The target was a thioesterase from the Bacteroidota/Chlorobiota group. Its binding site comprised a helix bearing arginine and tryptophan, neighboring strands rich in arginine, and a stretch near the C-terminus.

Target sequence: MSRTSMTEQALEHLEQLIMQEMPITEHLQFSLSPKEDGCLCASAPLKPNANHMGTAFGGSLSMLATVTGWAMMHQLVDNMKQQVEVIIQESDIEYLKPVCENISVVCERPNEDALDRFQAMLDRWGRARLDLKCKIEAAGECAFTFMGRYVALADDKEDDQPAHASLTPVGIAEE

The starting design was a three-helix minibinder of 69 residues: MKITEEQARKIFDQLMIRAYFYPSPLTDEELLEKYVRLLRDHLKKNGMTDEEIEEFLSRMIKEAYWLTQ

This is the structural model for those sequences.
């Protein structure tokens, strides 16, 4: 009769949210777990994520890292009691070594200064940008690095105009 | 008619949103430089003196720099 910790229950809800928002992610067979110092781990078995060579498919690695950063963003935003949409704007990925074992992605928690500026951006602009770093180790070495630039869009903004229609004040970009 | 500081601040914020939250082939620094130049020209066309513009931009850039570090 053990009870799941409140952190574990929250991560289970994030797993469900990710699969609801992006149904293809069910095929990763991932699970989320907390790590030391507020880092977040996403684990997935190799087999459903392997290519015919028996190593991890690069697309699965990038997708798993992307969802791990998404989970970190939602964790942070939930603590701020903000209703936001989270999107990824850019990512930078390096595939350094084959992964021939079950996959473990670790996303680093941003420092408090980054979190303070993130909140201030939301307050001032209704949008905030945060760069999140993930890595995968295999056989004790770094096999994969990921830097994701995520954007939170505040929910209380009106139905925003298309980006290109609202970006330039009248008269500034005319030339 | 002379643009007010409040109107200028709204334009600055719209430009910062465009610079920091949308993909671009330019770096953040290149975009900031571009948009500050465009805003400077716009403010001058709309009645601000060079002294008013530089005082205003100095404050706005300092605030935005703090936010985006």
């Amino acid at each position: 009769m053990s009870r799941t910790s409140m952190t574990e229950q929250a991560l289970e809800h994030l797993e469900q949210l990710i699969m609801q928002e992006m149904p293809i992610t069910e095929h990763l067979q991932f699970s989320l777990s907390p790590k030391e110092d507020g880092c977040l781990c996403a684990s997935a078995p190799l087999k459903p994520n392997a290519n015919h060579m028996g190593t991890a498919f690069g697309g699965s690695l990038s997708m798993l890292a992307t969802v791990t950063g998404w989970a970190m963003m939602h964790q942070l935003v939930d603590n701020m009691k903000q209703q936001v949409e989270v999107i990824i704007q850019e990512s930078d990925i390096e595939y350094l070594k084959p992964v021939c074992e079950n996959i473990s992605v670790v996303c680093e928690r941003p420092n408090e200064d980054a979190l303070d500026r993130f909140q201030a951006m939301l307050d001032r602009w209704g949008r905030a940008r945060l760069d999140l770093k993930c890595k995968i180790e295999a056989a004790g070495e770094c096999a994969f690095t990921f830097m994701g630039r995520y954007v939170a869009l505040a929910d209380d903004k009106e139905d925003d105009q298309p980006a290109h229609a609202s970006l330039t004040p009248v008269g500034i970009a005319e030339e | 008619m002379k643009i007010t500081e409040e109107q200028a601040r709204k334009i600055f914020d719209q430009l910062m949103i465009r610079a920091y939250f949308y993909p671009s082939p330019l770096t953040d620094e290149e975009l900031l430089e571009k948009y500050v130049r465009l805003l400077r020209d716009h403010l001058k066309k709309n009645g601000m003196t060079d002294e008013e513009i530089e005082e205003f931009l100095s404050r706005m850039i300092k605030e935005a720099y703090w936010l985006t570090q």

All structures and binding outcomes described here were computational estimates, and none was measured. Each mutant was built on, and compared with, the best design so far, called the template.

The first mutant, Y20L, was predicted to bind about as well as the starting design. Tyr20, in binder helix 1, had made a backbone hydrogen bond to target Arg129. Leucine made one to target Gln89 instead and rested against Trp125, while binder Phe21 lost its own bond to Gln89. Gains and losses apparently balanced, and tyrosine was retained.

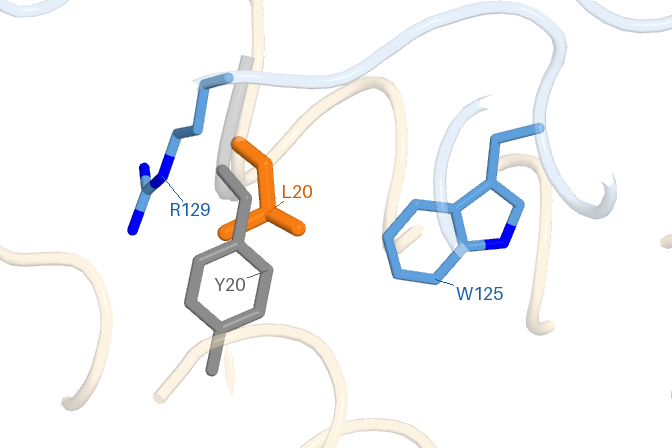
Y20L is shown with the old side chain in gray, the new one in orange, and target Trp125 and Arg129 in blue. In every panel, a dashed line is a polar contact in that particular model; some don't hold up in repeat predictions, and the text doesn't count them.

With M60E, the binder was predicted to grip the target better. Met60, in helix 3, had only grazed target Arg124, whereas glutamate formed a salt bridge with it. Pairing a carboxylate with the positive guanidinium group probably accounted for the gain, and binder Tyr20 also settled against target Trp125. This mutant became the template.

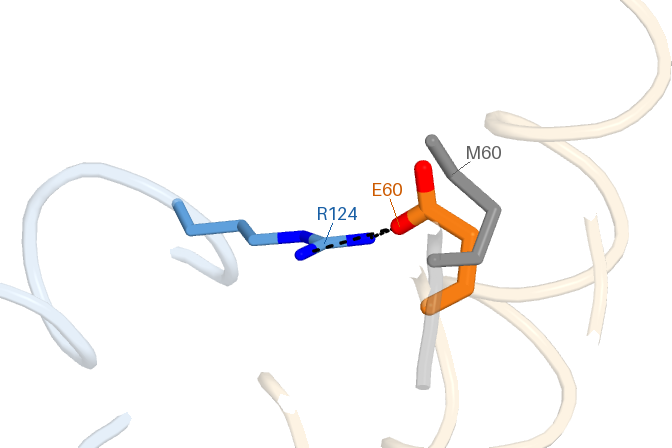
M60E is shown beside target Arg124.

As a result of I17F, much predicted affinity was lost. Ile17, in helix 1, had fitted against target Trp125 and Arg127. The mutant could not be placed reliably on the target, so its contacts were unknown, but the aromatic ring may have been too large for the space. Isoleucine was kept.

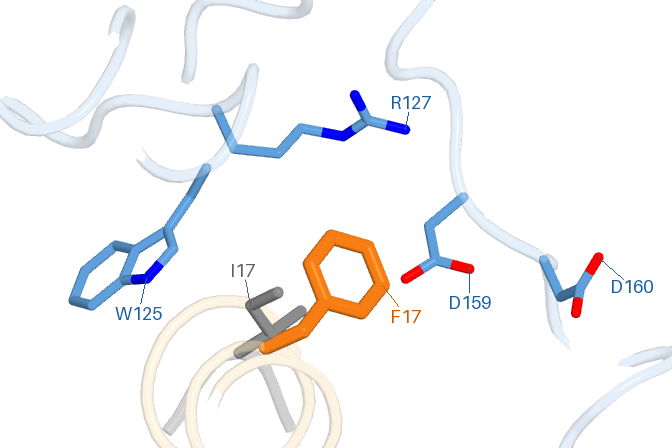
I17F is shown with target Trp125, Arg127, Asp159 and Asp160.

Relative to the template, the L15R mutant was expected to bind more weakly. Leu15, in helix 1, had lightly touched target Ile172. Arginine found no stable partner, the binder shifted, and its His42 lost contact with Ile172. A long, charged side chain seemed ill suited to this nonpolar spot, and it was not adopted.

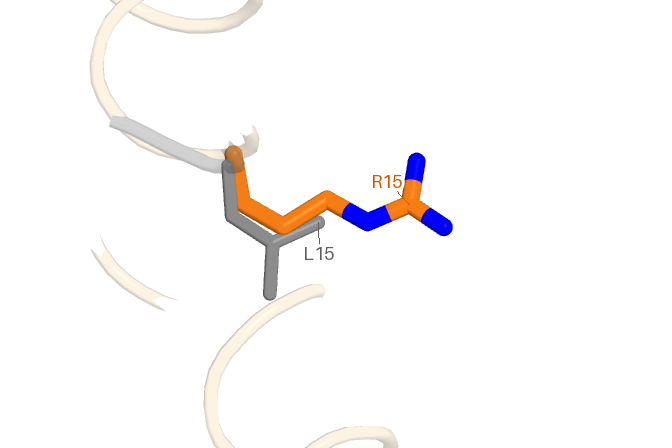
L15R is shown with the old binder superimposed on the new pose.

With D13N, the modelled grip was far worse. Asp13, in helix 1, had formed a salt bridge with target Arg124 and a hydrogen bond with Trp125. Asparagine hydrogen-bonded to Arg124 and still lay against Trp125, but preserved neither original bond. Because the two side chains are nearly equal in size, the result pointed to a need for the charged carboxylate. Aspartate stayed.

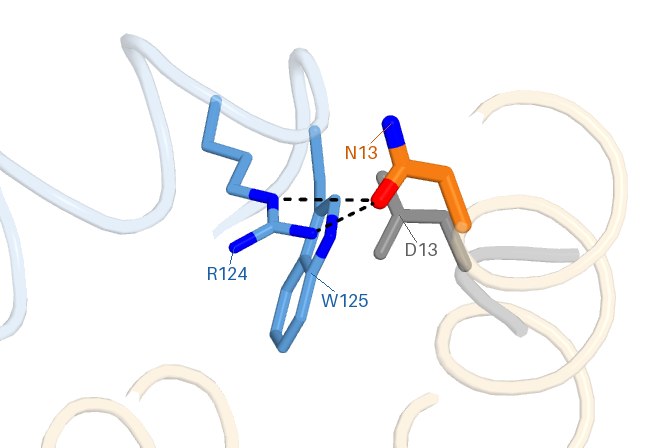
D13N is shown with target Arg124 and Trp125.

L32V brought a gain in predicted affinity. Neither leucine nor valine at this helix 2 position made a lasting contact with the target. Binder Phe21 regained its backbone hydrogen bond to target Gln89, so the smaller side chain may have acted indirectly, although the contacts did not establish a cause. L32V joined M60E in the template.

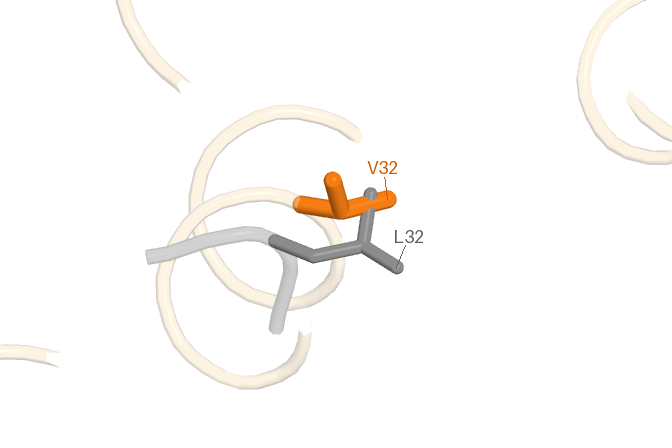
L32V is shown with no target residue near enough to draw.

The R9L mutant and the template were computed to bind about equally. Arg9, in helix 1, had placed a positive charge near target Arg124, which leucine merely brushed. Any relief of repulsion may have been offset by lost packing elsewhere, including that of binder Tyr20 on target Trp125 and binder Phe21 on target Val151. The template was unchanged.

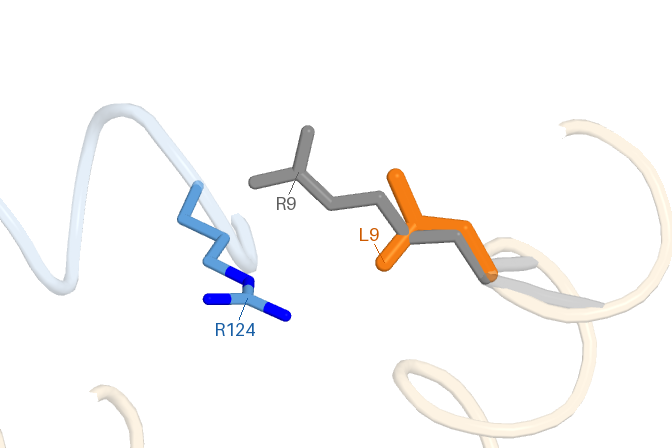
R9L is shown near target Arg124, with the old binder superimposed on the new pose.

With D41K, the binder was expected to hold the target about as well as before. Asp41, in helix 2, had sat near the similarly charged target Glu175. Lysine reversed the charge but scarcely reached the glutamate and formed no salt bridge, perhaps because a terminal residue makes a mobile partner. The substitution was not kept.

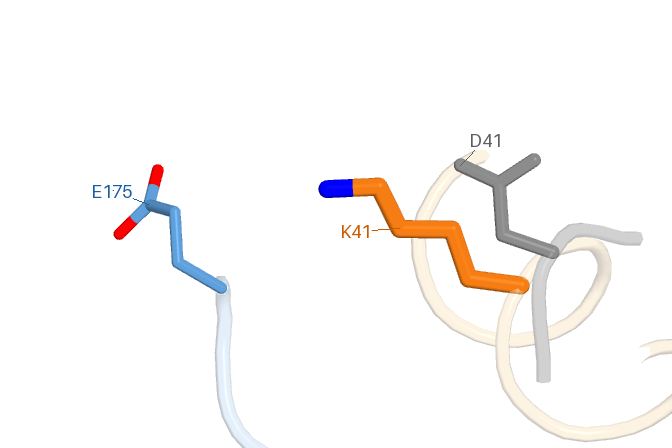
D41K is shown beside target Glu175.

As a result of D28E, predicted affinity rose. Both acids at this helix 2 position formed a salt bridge with target Arg129. Elsewhere, binder Arg9 and Asp13 gained packing against target Arg124, as did binder Arg18 against target Pro169, while the bond from binder Phe21 to target Gln89 was lost. Glutamate's extra methylene may have let the bridge persist while helix 1 seated more closely. The template now carried D28E/L32V/M60E.

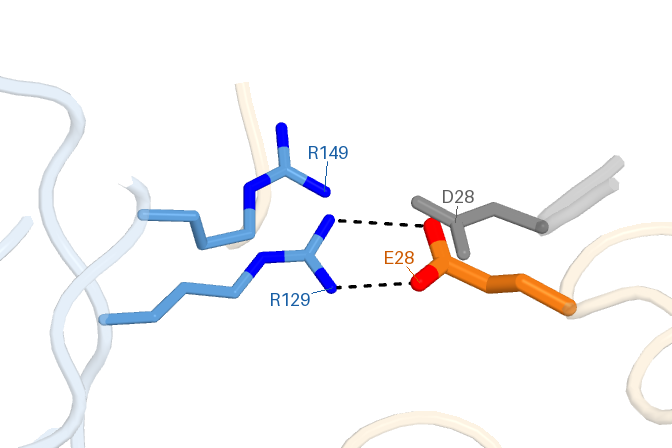
D28E is shown with target Arg129 and Arg149.

Against this template, the Q14G mutant was predicted to bind about the same. Gln14, in helix 1, had touched target Pro169 in the starting design but no longer had a consistent partner, and glycine gained none. The side chain thus appeared dispensable for binding, though it was left in place.

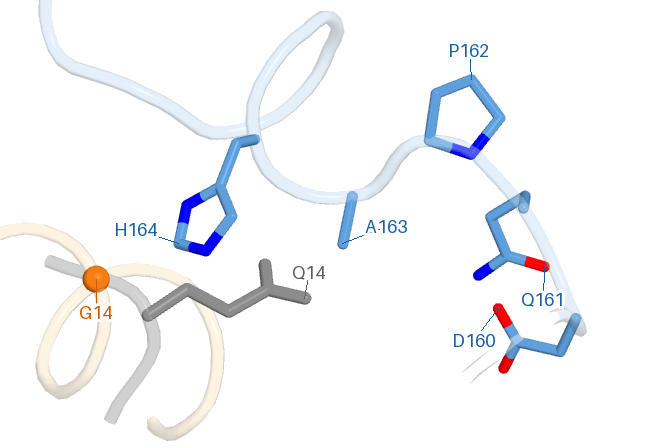
Q14G is shown with the target segment from Asp160 to His164.

With K34A, the computed grip was essentially unaltered. Lys34, in helix 2, had made only glancing contact with target Glu174, so shortening it to alanine broke no salt bridge. The mere proximity of opposite charges seemed to contribute little. The template kept lysine.

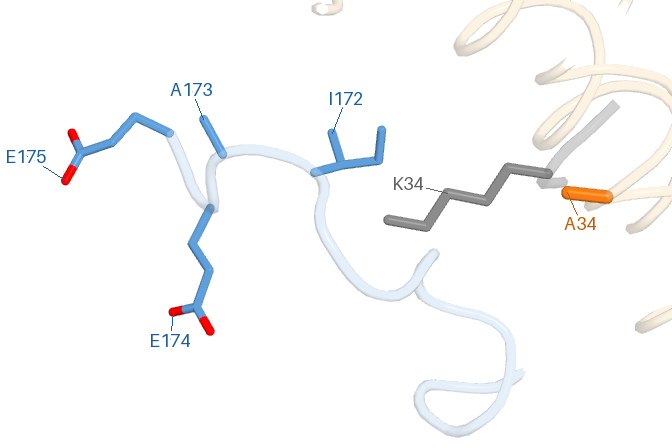
K34A is shown with target Ile172, Ala173, Glu174 and Glu175.

H42Y neither added nor removed appreciable predicted affinity. His42, in helix 2, had leaned on target Leu167, whereas tyrosine leaned on Ile172. Binder Ile11 replaced Arg18 against target Pro169, and Arg18 hydrogen-bonded to target Thr168. These arrangements appeared to be of similar value, and histidine was retained.

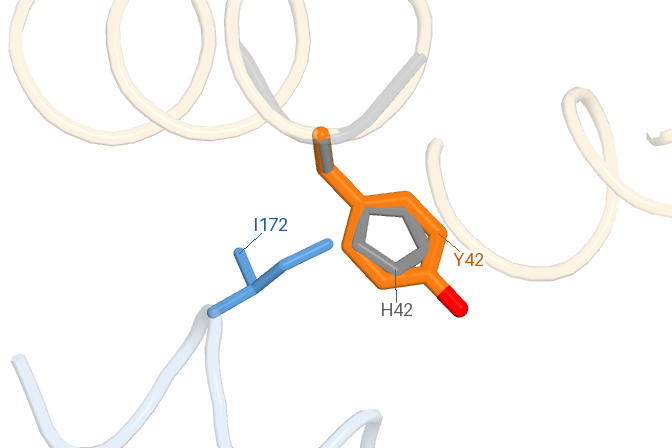
H42Y is shown beside target Ile172, with the old binder superimposed on the new pose.

The Y20L mutant, remade on the current template, was again predicted to bind about as well as its parent. Leucine took over tyrosine's packing against target Trp125 and added a backbone hydrogen bond to Gln89, while binder Trp66 parted from target Ala120. Either an aromatic or an aliphatic group could apparently cover the tryptophan here. Tyr20 remained.

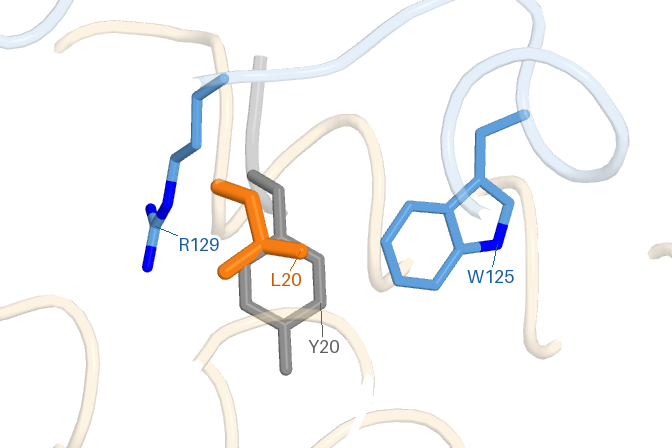
Y20L is shown with target Trp125 and Arg129.

With I17V, the binder was modelled to grip about as firmly as the template. Valine, one carbon smaller, stayed against target Trp125 but no longer reached Arg127. Taken with I17F, this suggested that the position tolerated a little less bulk much more readily than a large ring. Valine was not carried forward.

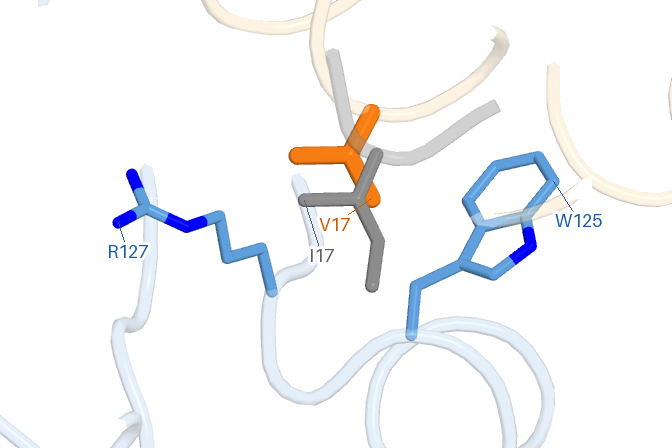
I17V is shown with target Trp125 and Arg127.

F21M caused a loss of predicted affinity. Phe21, in helix 1, had nestled among target Met121, Trp125, Arg127, Ala128, Arg129 and Val151. Methionine gained a backbone hydrogen bond to target Gln89 but lost Met121 and Val151, and binder Ile17 and Tyr20 lost packing as well. A flexible chain probably filled this pocket less completely than the broad, rigid ring, which was retained.

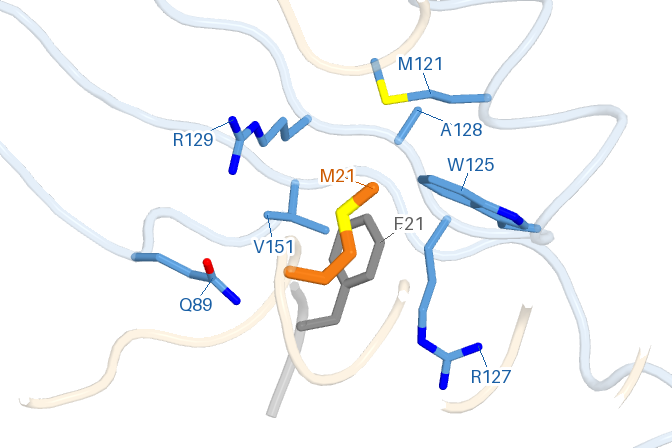
F21M is shown among target Gln89, Met121, Trp125, Arg127, Ala128, Arg129 and Val151.

Compared with the template, the Y35M mutant was expected to bind similarly. Neither side chain at this helix 2 position engaged the target consistently. A new hydrogen bond from binder Tyr22 to target Arg127 may have compensated for packing lost at target Pro169 and Ala120. The substitution was set aside.

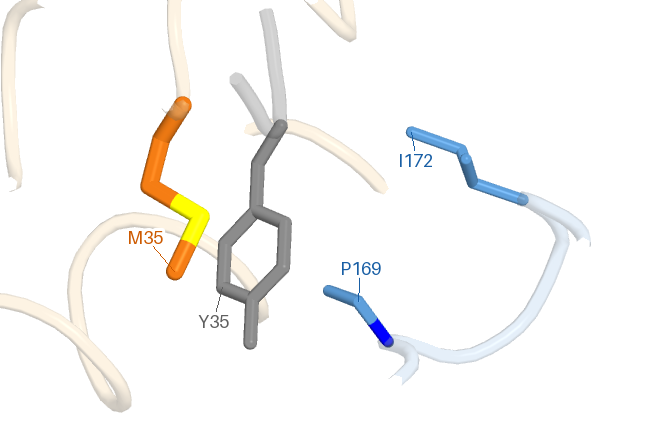
Y35M is shown with target Pro169 and Ile172.

With E63I, the predicted grip stayed about the same. Glu63, in helix 3, had formed a salt bridge with target Arg124 in the starting design, but in the template it only skimmed that residue, as did isoleucine. Binder Asp13 and Glu60 already paired with the arginine, which may have made another acid redundant. The template was left as it was.

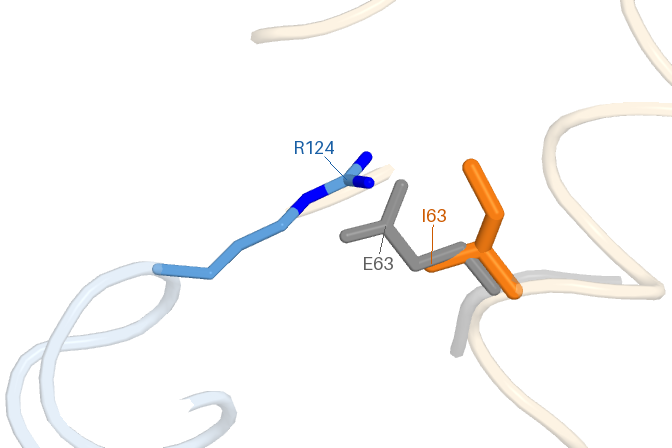
E63I is shown beside target Arg124.

The best design of the series was D28E/L32V/M60E, which was predicted to bind far better than the starting design and had a confidently modelled interface.

Final sequence: MKITEEQARKIFDQLMIRAYFYPSPLTEEELVEKYVRLLRDHLKKNGMTDEEIEEFLSREIKEAYWLTQ

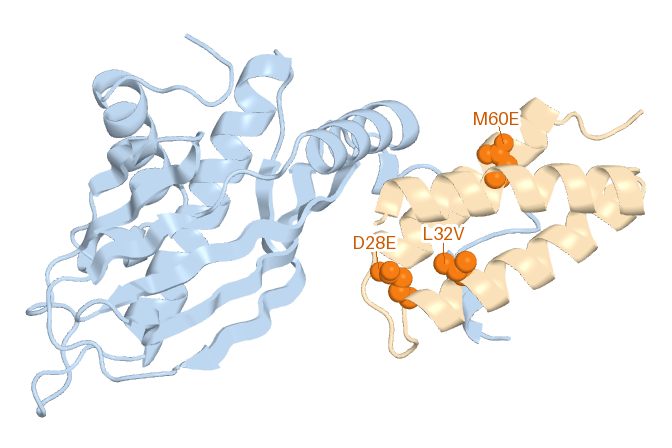
The final complex is shown with the target in pale blue, the binder in pale orange, and the D28E/L32V/M60E side chains as orange spheres.

Overall, the predictions favored a binder that surrounded target Trp125 with nonpolar side chains and met the nearby arginines with acids. On binder helix 1, this meant an aromatic ring at position 21 reaching target Met121 and Val151, a compact branched residue at 17, and tyrosine or leucine at 20. Binder Met16 and Leu67 added to this packing but were not varied. The favored acids were Asp13 and Glu60, both paired with target Arg124, and glutamate rather than aspartate at 28, paired with target Arg129. Valine was preferred to leucine at binder position 32, for reasons that remained unclear.

The predictions argued against neutralizing binder Asp13, placing a bulky ring at 17, exchanging Phe21 for a flexible chain, or putting arginine at 15, where leucine met target Ile172. Changing peripheral charges at binder positions 9, 34, 41 and 63 made little difference to computed binding, suggesting that charge mattered most where it formed a direct salt bridge.